# Nanobody swaps against a Pseudoduganella aquatica histidine kinase

Target, a histidine kinase from Pseudoduganella aquatica (possibly one domain): MNKNFLAGIVGIFICGGLHAAEHGTEKEAEDLVAKTIAQMKAEGQDKVLAQINSRAAGTELKDLFVFVYDYGGTMLAMGPNKKMVGKNLIDMKDVDGTPLAKGMIDMVKAKGKGWYGPYKFSNPQTSSYEYKKAYCQQAVGETLACVGVYLGDKRPK

Starting nanobody, numbered sequentially along the chain: EVQLVESGGGLVQAGGSLRLFCAASGFTVSTSFMAWLRQAPGKRREWVALIMQFDYTNYADSVKDRFTISRDNAKNTVSLQMNSLKPEDTAIYFCARPEKGGRELWGQGTQVTVSS

Here is the predicted structure of the unmutated complex.
């Protein structure tokens, strides 16, 4: 048996020490949103949307990722789940009935930027159903960029 | 009465595929949040796949790109296509309807065993 276990062993060995994801902080989420918007203004929105959708370096940090809606509720970018790009999600709600896209968009329209939540969402890294909040800010034109932060499995006060 | 009944579990070799089915009665799957969860011996129950409104899907990182959740509205069923199965996928798999307030409606579960 010469076409043996070496490739499998190497894969297991390399991955073993880094599986536990760190949660990103609220400050890190705010900074990532601000950085992304600055890049959109400097380099063009379409280029930055493509970078987010390809999961390019700098578009994610720990368990944080950027997602972008237009004000109509169409998902413009979401690297971890790019199958949703182009779908209108304006009416989507969490399991408790809390609006997701609509709530974020309404907040940005009213305030320009801020935190929206809590809402309930599945965490693909922990395989658990957790509370989130998202920092969102108006980006270029009638769009918003957001980063969500997981808060754990208990409703925050 | 509301029920969920899982089927399609069994023994399969590593690298193989299985398709699980969840038959729902007493409610319509097309408008519900539906999930597949699994519990391995000595481990916590964990979700692996979720389908929300507007066919928004989400997967645990451990199964992403190998598992596909879908629903068949005509048959009122939810399914889980599991490809490239690994021994660590061995578990009891449950169909669930997550509900507000943290409640979940569960099925009885179906055993999946992946041998090397």

However plausible they look, all structures and binding effects here are computed, not measured.

## Round 1: p.Gln53Ile, p.Tyr56Glu, p.Gly102Phe

In the binder's CDR2, Gln53 hydrogen-bonds to the backbone of target Lys93, and Tyr56 lies against target Met78, Met84, Leu89, Met92 and Phe121. Gly102 in CDR3 grazes target Lys120.

Predicted binding is sharply reduced, and the starting design remains the current lead. No reliable pose emerges. Placing a carboxylate in a hydrophobic patch is a likely cost, though any of the swaps could contribute.

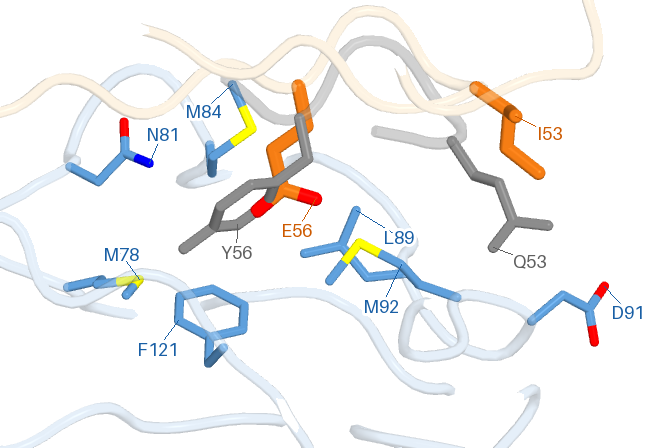
p.Tyr56Glu and p.Gln53Ile overlaid on the earlier pose, with old side chains gray, new ones orange and target residues, including Met84, Met92 and Phe121, blue. The close-ups each come from a single predicted structure, whose polar contacts are dashed; the text goes by what most predictions agree on, which may be fewer bonds.

## Round 2: p.Phe33Ile

Phe33 in CDR1 rests on target Asp94 and Val95.

The swap is predicted to boost binding and is carried forward. The pose shifts, bringing binder Ile33, Trp47 and Leu50 against target Tyr129, while binder Glu46 loses its hydrogen bond to target Ser127. The smaller side chain probably lets this hydrophobic group settle around the tyrosine.

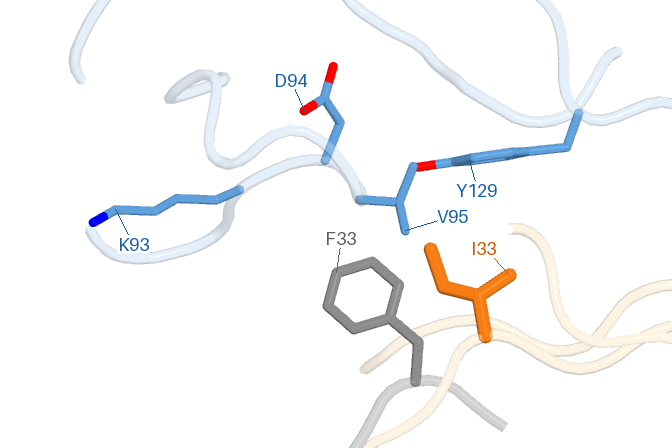
p.Phe33Ile with target Asp94, Val95 and Tyr129.

## Round 3: p.Tyr59His, p.Gly102Asp

Tyr59 in CDR2 brushes the target from Pro124 to Ser127, and Gly102 barely reaches target Lys120 and Tyr131.

Predicted binding is improved, and both swaps join the current lead. Asp102 forms a salt bridge with Lys120 and both hydrogen-bonds to and packs against Tyr131, while His59 stays peripheral. The new charge pair is the likelier explanation, although neither swap is tested alone.

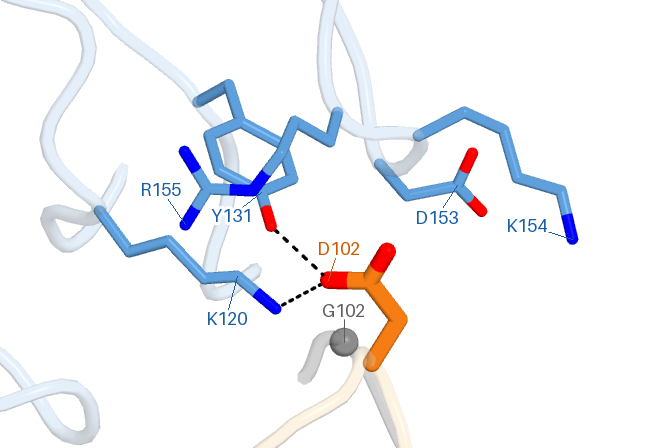
p.Gly102Asp with target Lys120 and Tyr131.

## Round 4: p.Asp55Ser, p.Thr57Asn

In CDR2, Asp55 skims target Met84, and the backbone of Thr57 hydrogen-bonds to target Asn81.

Together the swaps are predicted to diminish binding greatly, and they are dropped. The variant has no dependable pose. The old contacts do not explain this, but these side chains may help shape the loop.

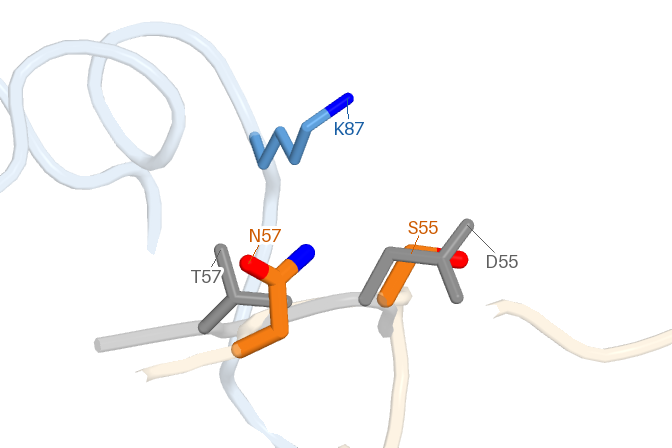
p.Thr57Asn and p.Asp55Ser with target Lys87.

## Round 5: p.Tyr56Thr, p.Glu99Leu, p.Lys100His

Binder Tyr56 now covers target Met78, Asn81, Met84, Met92 and Phe121. In CDR3, Glu99 lightly touches target Val95, and Lys100 grazes Val95 and Asp96.

Predicted binding is much reduced, so the current lead stands. No convincing complex forms. Threonine is probably too short to replace the ring, though the CDR3 swaps may also matter.

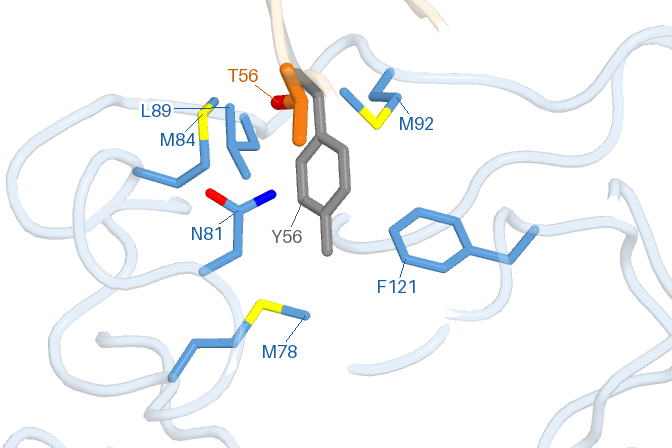
p.Tyr56Thr overlaid on the earlier pose, with target Met78, Met84, Met92 and Phe121.

## Round 6: p.Ile33Leu, p.Phe54Leu, p.Tyr56Trp

Binder Ile33 contacts target Val95 and Tyr129. Phe54 in CDR2 lies on target Leu89, Asp91 and Met92, with a backbone hydrogen bond to Lys87, and Tyr56 occupies the methionine-rich patch.

A large drop in predicted binding rules this set out. Its placement is uncertain. All three positions stay hydrophobic, which suggests that shape matters too: tryptophan may crowd the patch, or either leucine may fit poorly.

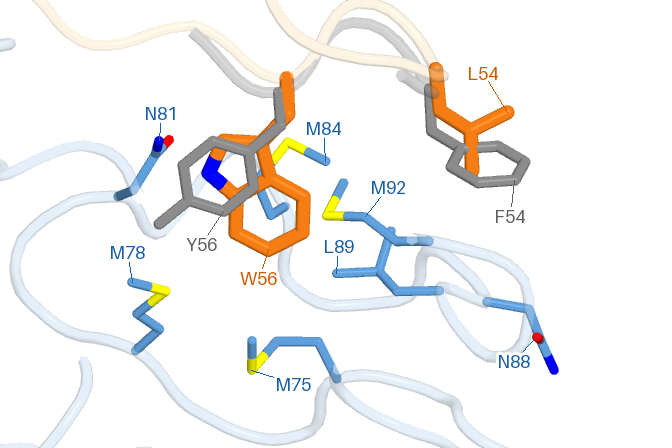
p.Tyr56Trp and p.Phe54Leu overlaid on the earlier pose, with target Met78, Met84, Leu89 and Met92.

## Round 7: p.Leu50Val, p.Gln53Glu, p.Asp102Ala

Leu50 in CDR2 leans on target Tyr129. Binder Gln53 touches target Met92 and bonds to the Lys93 backbone, while Asp102 engages target Lys120 and Tyr131.

The combination is predicted to diminish binding severely and is discarded. It yields no trustworthy pose. Valine has less reach, glutamate lacks the amide's hydrogen-bond donor and alanine cannot form a salt bridge, so each could be responsible.

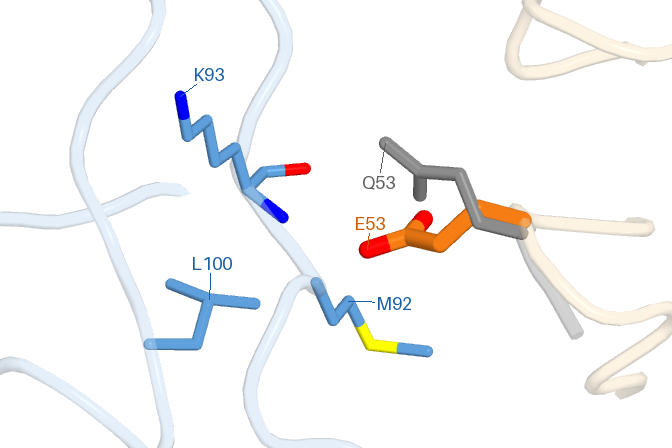
p.Gln53Glu overlaid on the earlier pose, with target Met92 and Lys93.

## Round 8: p.Leu50Ser, p.Tyr56Leu

Binder Leu50 meets target Tyr129, and Tyr56 sits among the target's methionines and Phe121.

Predicted binding is again strongly reduced, and neither swap is kept. The nanobody cannot be placed with confidence. Shrinking both side chains probably weakens packing at both hydrophobic sites.

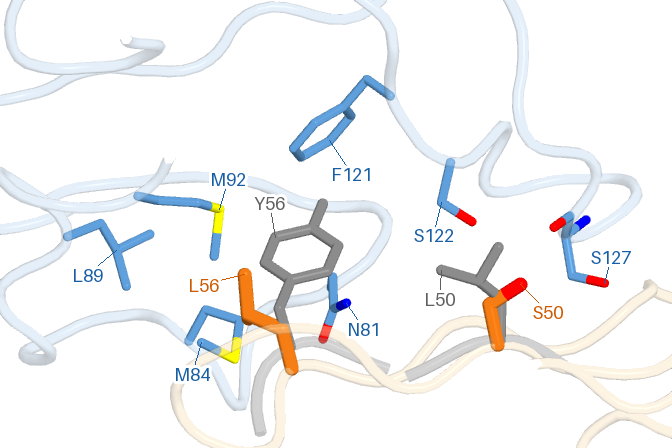
p.Tyr56Leu and p.Leu50Ser overlaid on the earlier pose, with target Met84, Met92, Phe121 and Ser122.

## Round 9: p.Phe54Tyr

Binder Phe54 rests against target Leu89, Asp91 and Met92, its backbone bonded to Lys87.

One added hydroxyl is predicted to diminish binding greatly, and the current lead keeps phenylalanine. Tyr54 retains Leu89 and Met92 but loses the other contacts. The pose shifts, and binder Ile33 and Trp47 leave target Tyr129. The hydroxyl seems hard to accommodate without disturbing packing elsewhere.

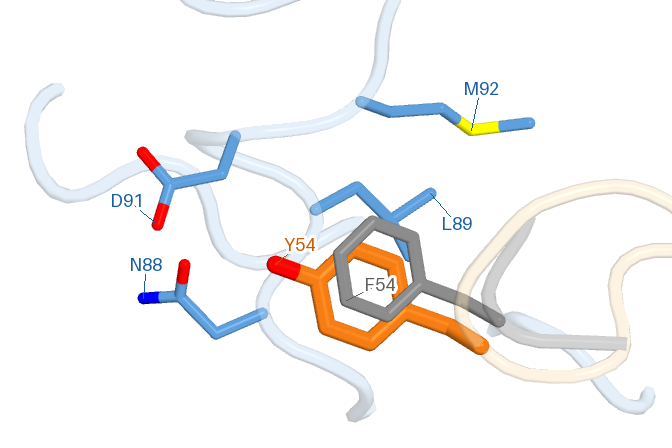
p.Phe54Tyr with target Leu89, Asp91 and Met92.

## Round 10: p.Leu50Val

This swap now comes alone, at the binder leucine that packs against target Tyr129.

Predicted binding is heavily reduced, so leucine stays. Val50 only grazes target Ser122 and Tyr129, binder Ile33 loses Tyr129, and backbone hydrogen bonds around target Ser127 rearrange. Valine appears too short to support this cluster, which could suffice to explain round 7.

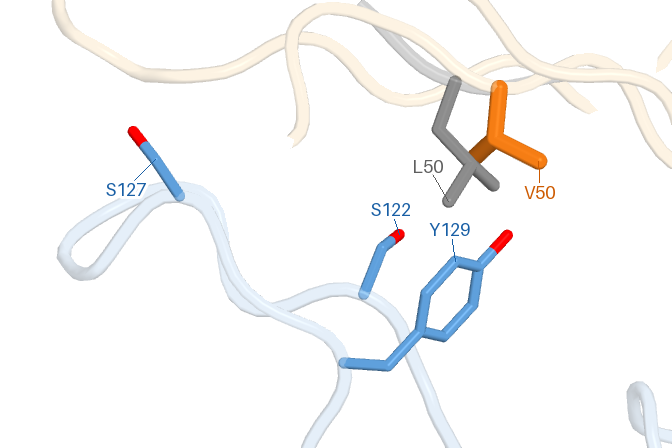
p.Leu50Val with target Ser122, Ser127 and Tyr129.

## Round 11: p.Thr31Asp, p.Ile33Tyr, p.Pro98Leu

Thr31 in CDR1 makes no lasting target contact. Ile33 touches target Val95 and Tyr129, and Pro98 in CDR3 also meets Tyr129.

Predicted binding is essentially unchanged, and the current lead is retained. Tyr33 hydrogen-bonds to the target's Lys93 backbone and packs against Asp94 and Tyr129. Leu98 keeps Tyr129, and Asp31 stays unengaged. Preserved packing on Tyr129 may explain the tolerance.

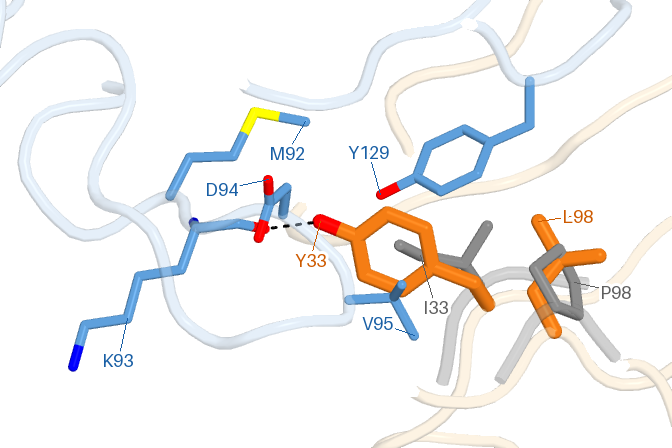
p.Ile33Tyr and p.Pro98Leu with target Lys93, Asp94 and Tyr129.

## Round 12: p.Thr31Ser, p.Ile33Tyr, p.Asp102Gly

Binder Thr31 is unengaged, Ile33 lies on target Val95 and Tyr129, and Asp102 pairs with target Lys120 and Tyr131.

These swaps are predicted to diminish binding and are set aside. Tyr33 again bonds to the Lys93 backbone and Ser31 makes no steady contact, but Gly102 only brushes Lys120. Binder Tyr56 also slips off target Met78, Asn81 and Phe121. Since Tyr33 is tolerated in round 11, losing the aspartate is the likeliest cause.

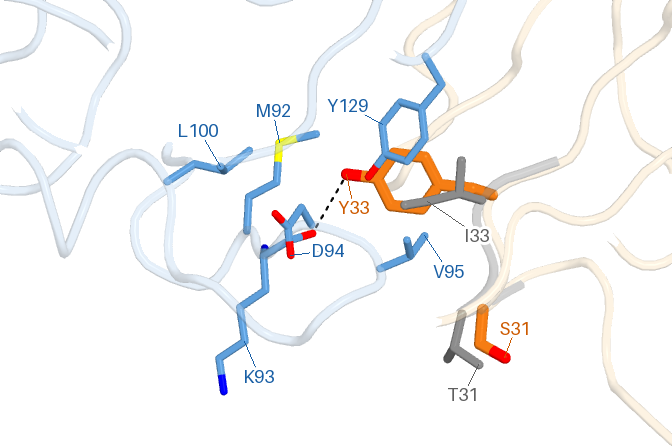
p.Ile33Tyr and p.Thr31Ser with target Lys93, Val95 and Tyr129.

## Round 13: p.Leu50Ile, p.Tyr56Phe, p.Pro98Val

Binder Leu50 and Pro98 both contact target Tyr129, while Tyr56 fills the methionine-rich patch.

Predicted binding is improved, making this variant the current lead. Ile50 reaches target Ser122 and Ser127 as well as Tyr129, Val98 adds target Val95, and Phe56 keeps the tyrosine's partners without its hydroxyl. Fuller packing around Tyr129 is a plausible reason, but no single swap can be credited.

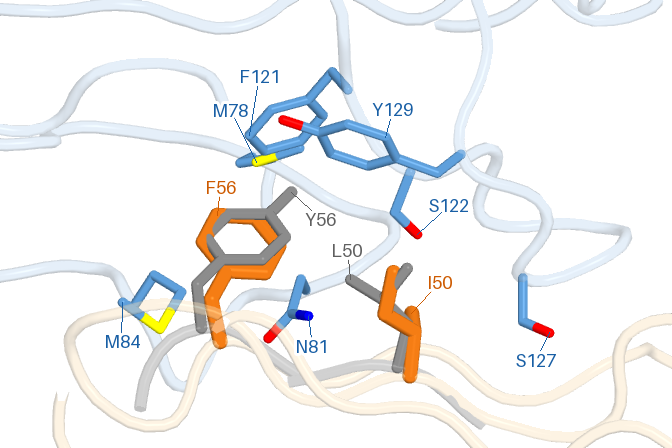
p.Tyr56Phe and p.Leu50Ile with target Met84, Phe121, Ser122 and Tyr129.

## Round 14: p.Gly101Met, p.Asp102Phe

In CDR3, the Gly101 backbone hydrogen-bonds to target Asp96. Asp102 sits near that like charge while bonding to target Lys120 and Tyr131.

Predicted binding is reduced, and the pair is not adopted. Phe102 packs against target Lys120, Glu130, Tyr131 and Asp153, while Met101 loses the backbone bond. The added bulk apparently fails to repay the lost polar interactions.

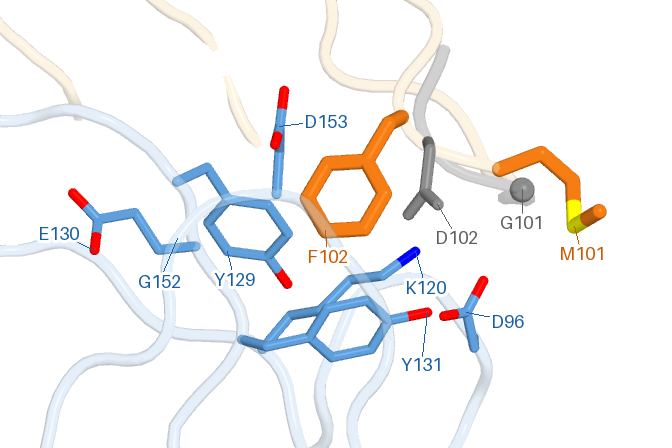
p.Asp102Phe and p.Gly101Met with target Asp96, Lys120 and Tyr131.

## Round 15: p.Gln53Met, p.Asn58Ser

Binder Gln53 touches target Met92 and bonds to the Lys93 backbone. Asn58 in CDR2 hydrogen-bonds to target Ser122 and also contacts Pro124 and Ser127.

The swaps are predicted to diminish binding sharply and are rejected. No reliable pose remains. Methionine cannot replace the amide's hydrogen bond and serine may fall short of its partners, so either could be at fault.

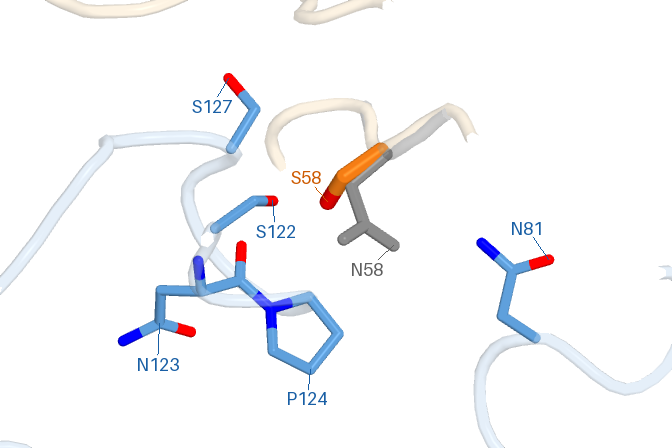
p.Asn58Ser overlaid on the earlier pose, with target Ser122, Pro124 and Ser127.

## The resulting design and the target's preferences

The best design comes from round 13 and carries p.Phe33Ile, p.Leu50Ile, p.Tyr56Phe, p.Tyr59His, p.Pro98Val and p.Gly102Asp. Its predicted binding is greatly improved over the start, with a confidently modelled interface.

Final nanobody: EVQLVESGGGLVQAGGSLRLFCAASGFTVSTSIMAWLRQAPGKRREWVAIIMQFDFTNHADSVKDRFTISRDNAKNTVSLQMNSLKPEDTAIYFCARVEKGDRELWGQGTQVTVSS

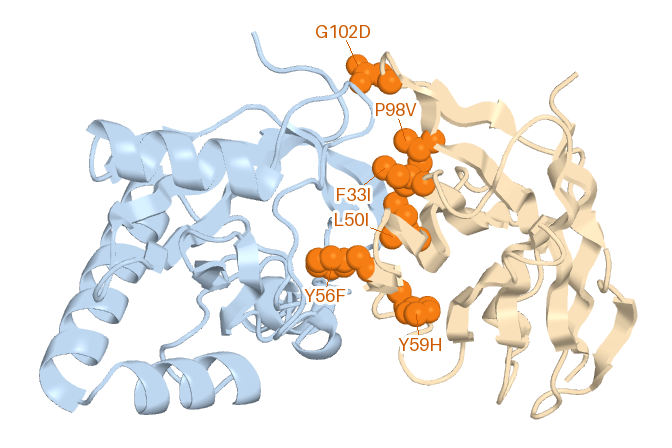
The whole final complex, with the target pale blue, the binder pale orange and side chains that differ from the start as orange spheres.

The predictions favor closely fitted hydrophobic side chains at two sites. Binder Ile33, Trp47, Ile50, Met52 and Val98 surround target Tyr129. Binder Phe54 covers target Leu89 and Met92, while position 56 suits phenylalanine or tyrosine against Met78, Met84, Met92 and Phe121.

Around these sites, they favor binder Asp102 facing target Lys120 and Tyr131, Gly101 beside Asp96, and the amides Gln53 and Asn58 bonding to the Lys93 backbone and Ser122. The binder's framework adds backbone hydrogen bonds to target Gln125 and Ser127.

The clearest things to avoid, each predicted to diminish binding on its own, are valine at binder position 50 and tyrosine at 54. On weaker evidence from combined swaps, the predictions also disfavor non-aromatic residues or tryptophan at 56, changing the 55 and 57 pair, and giving up the polar side chains at 53, 58 and 102.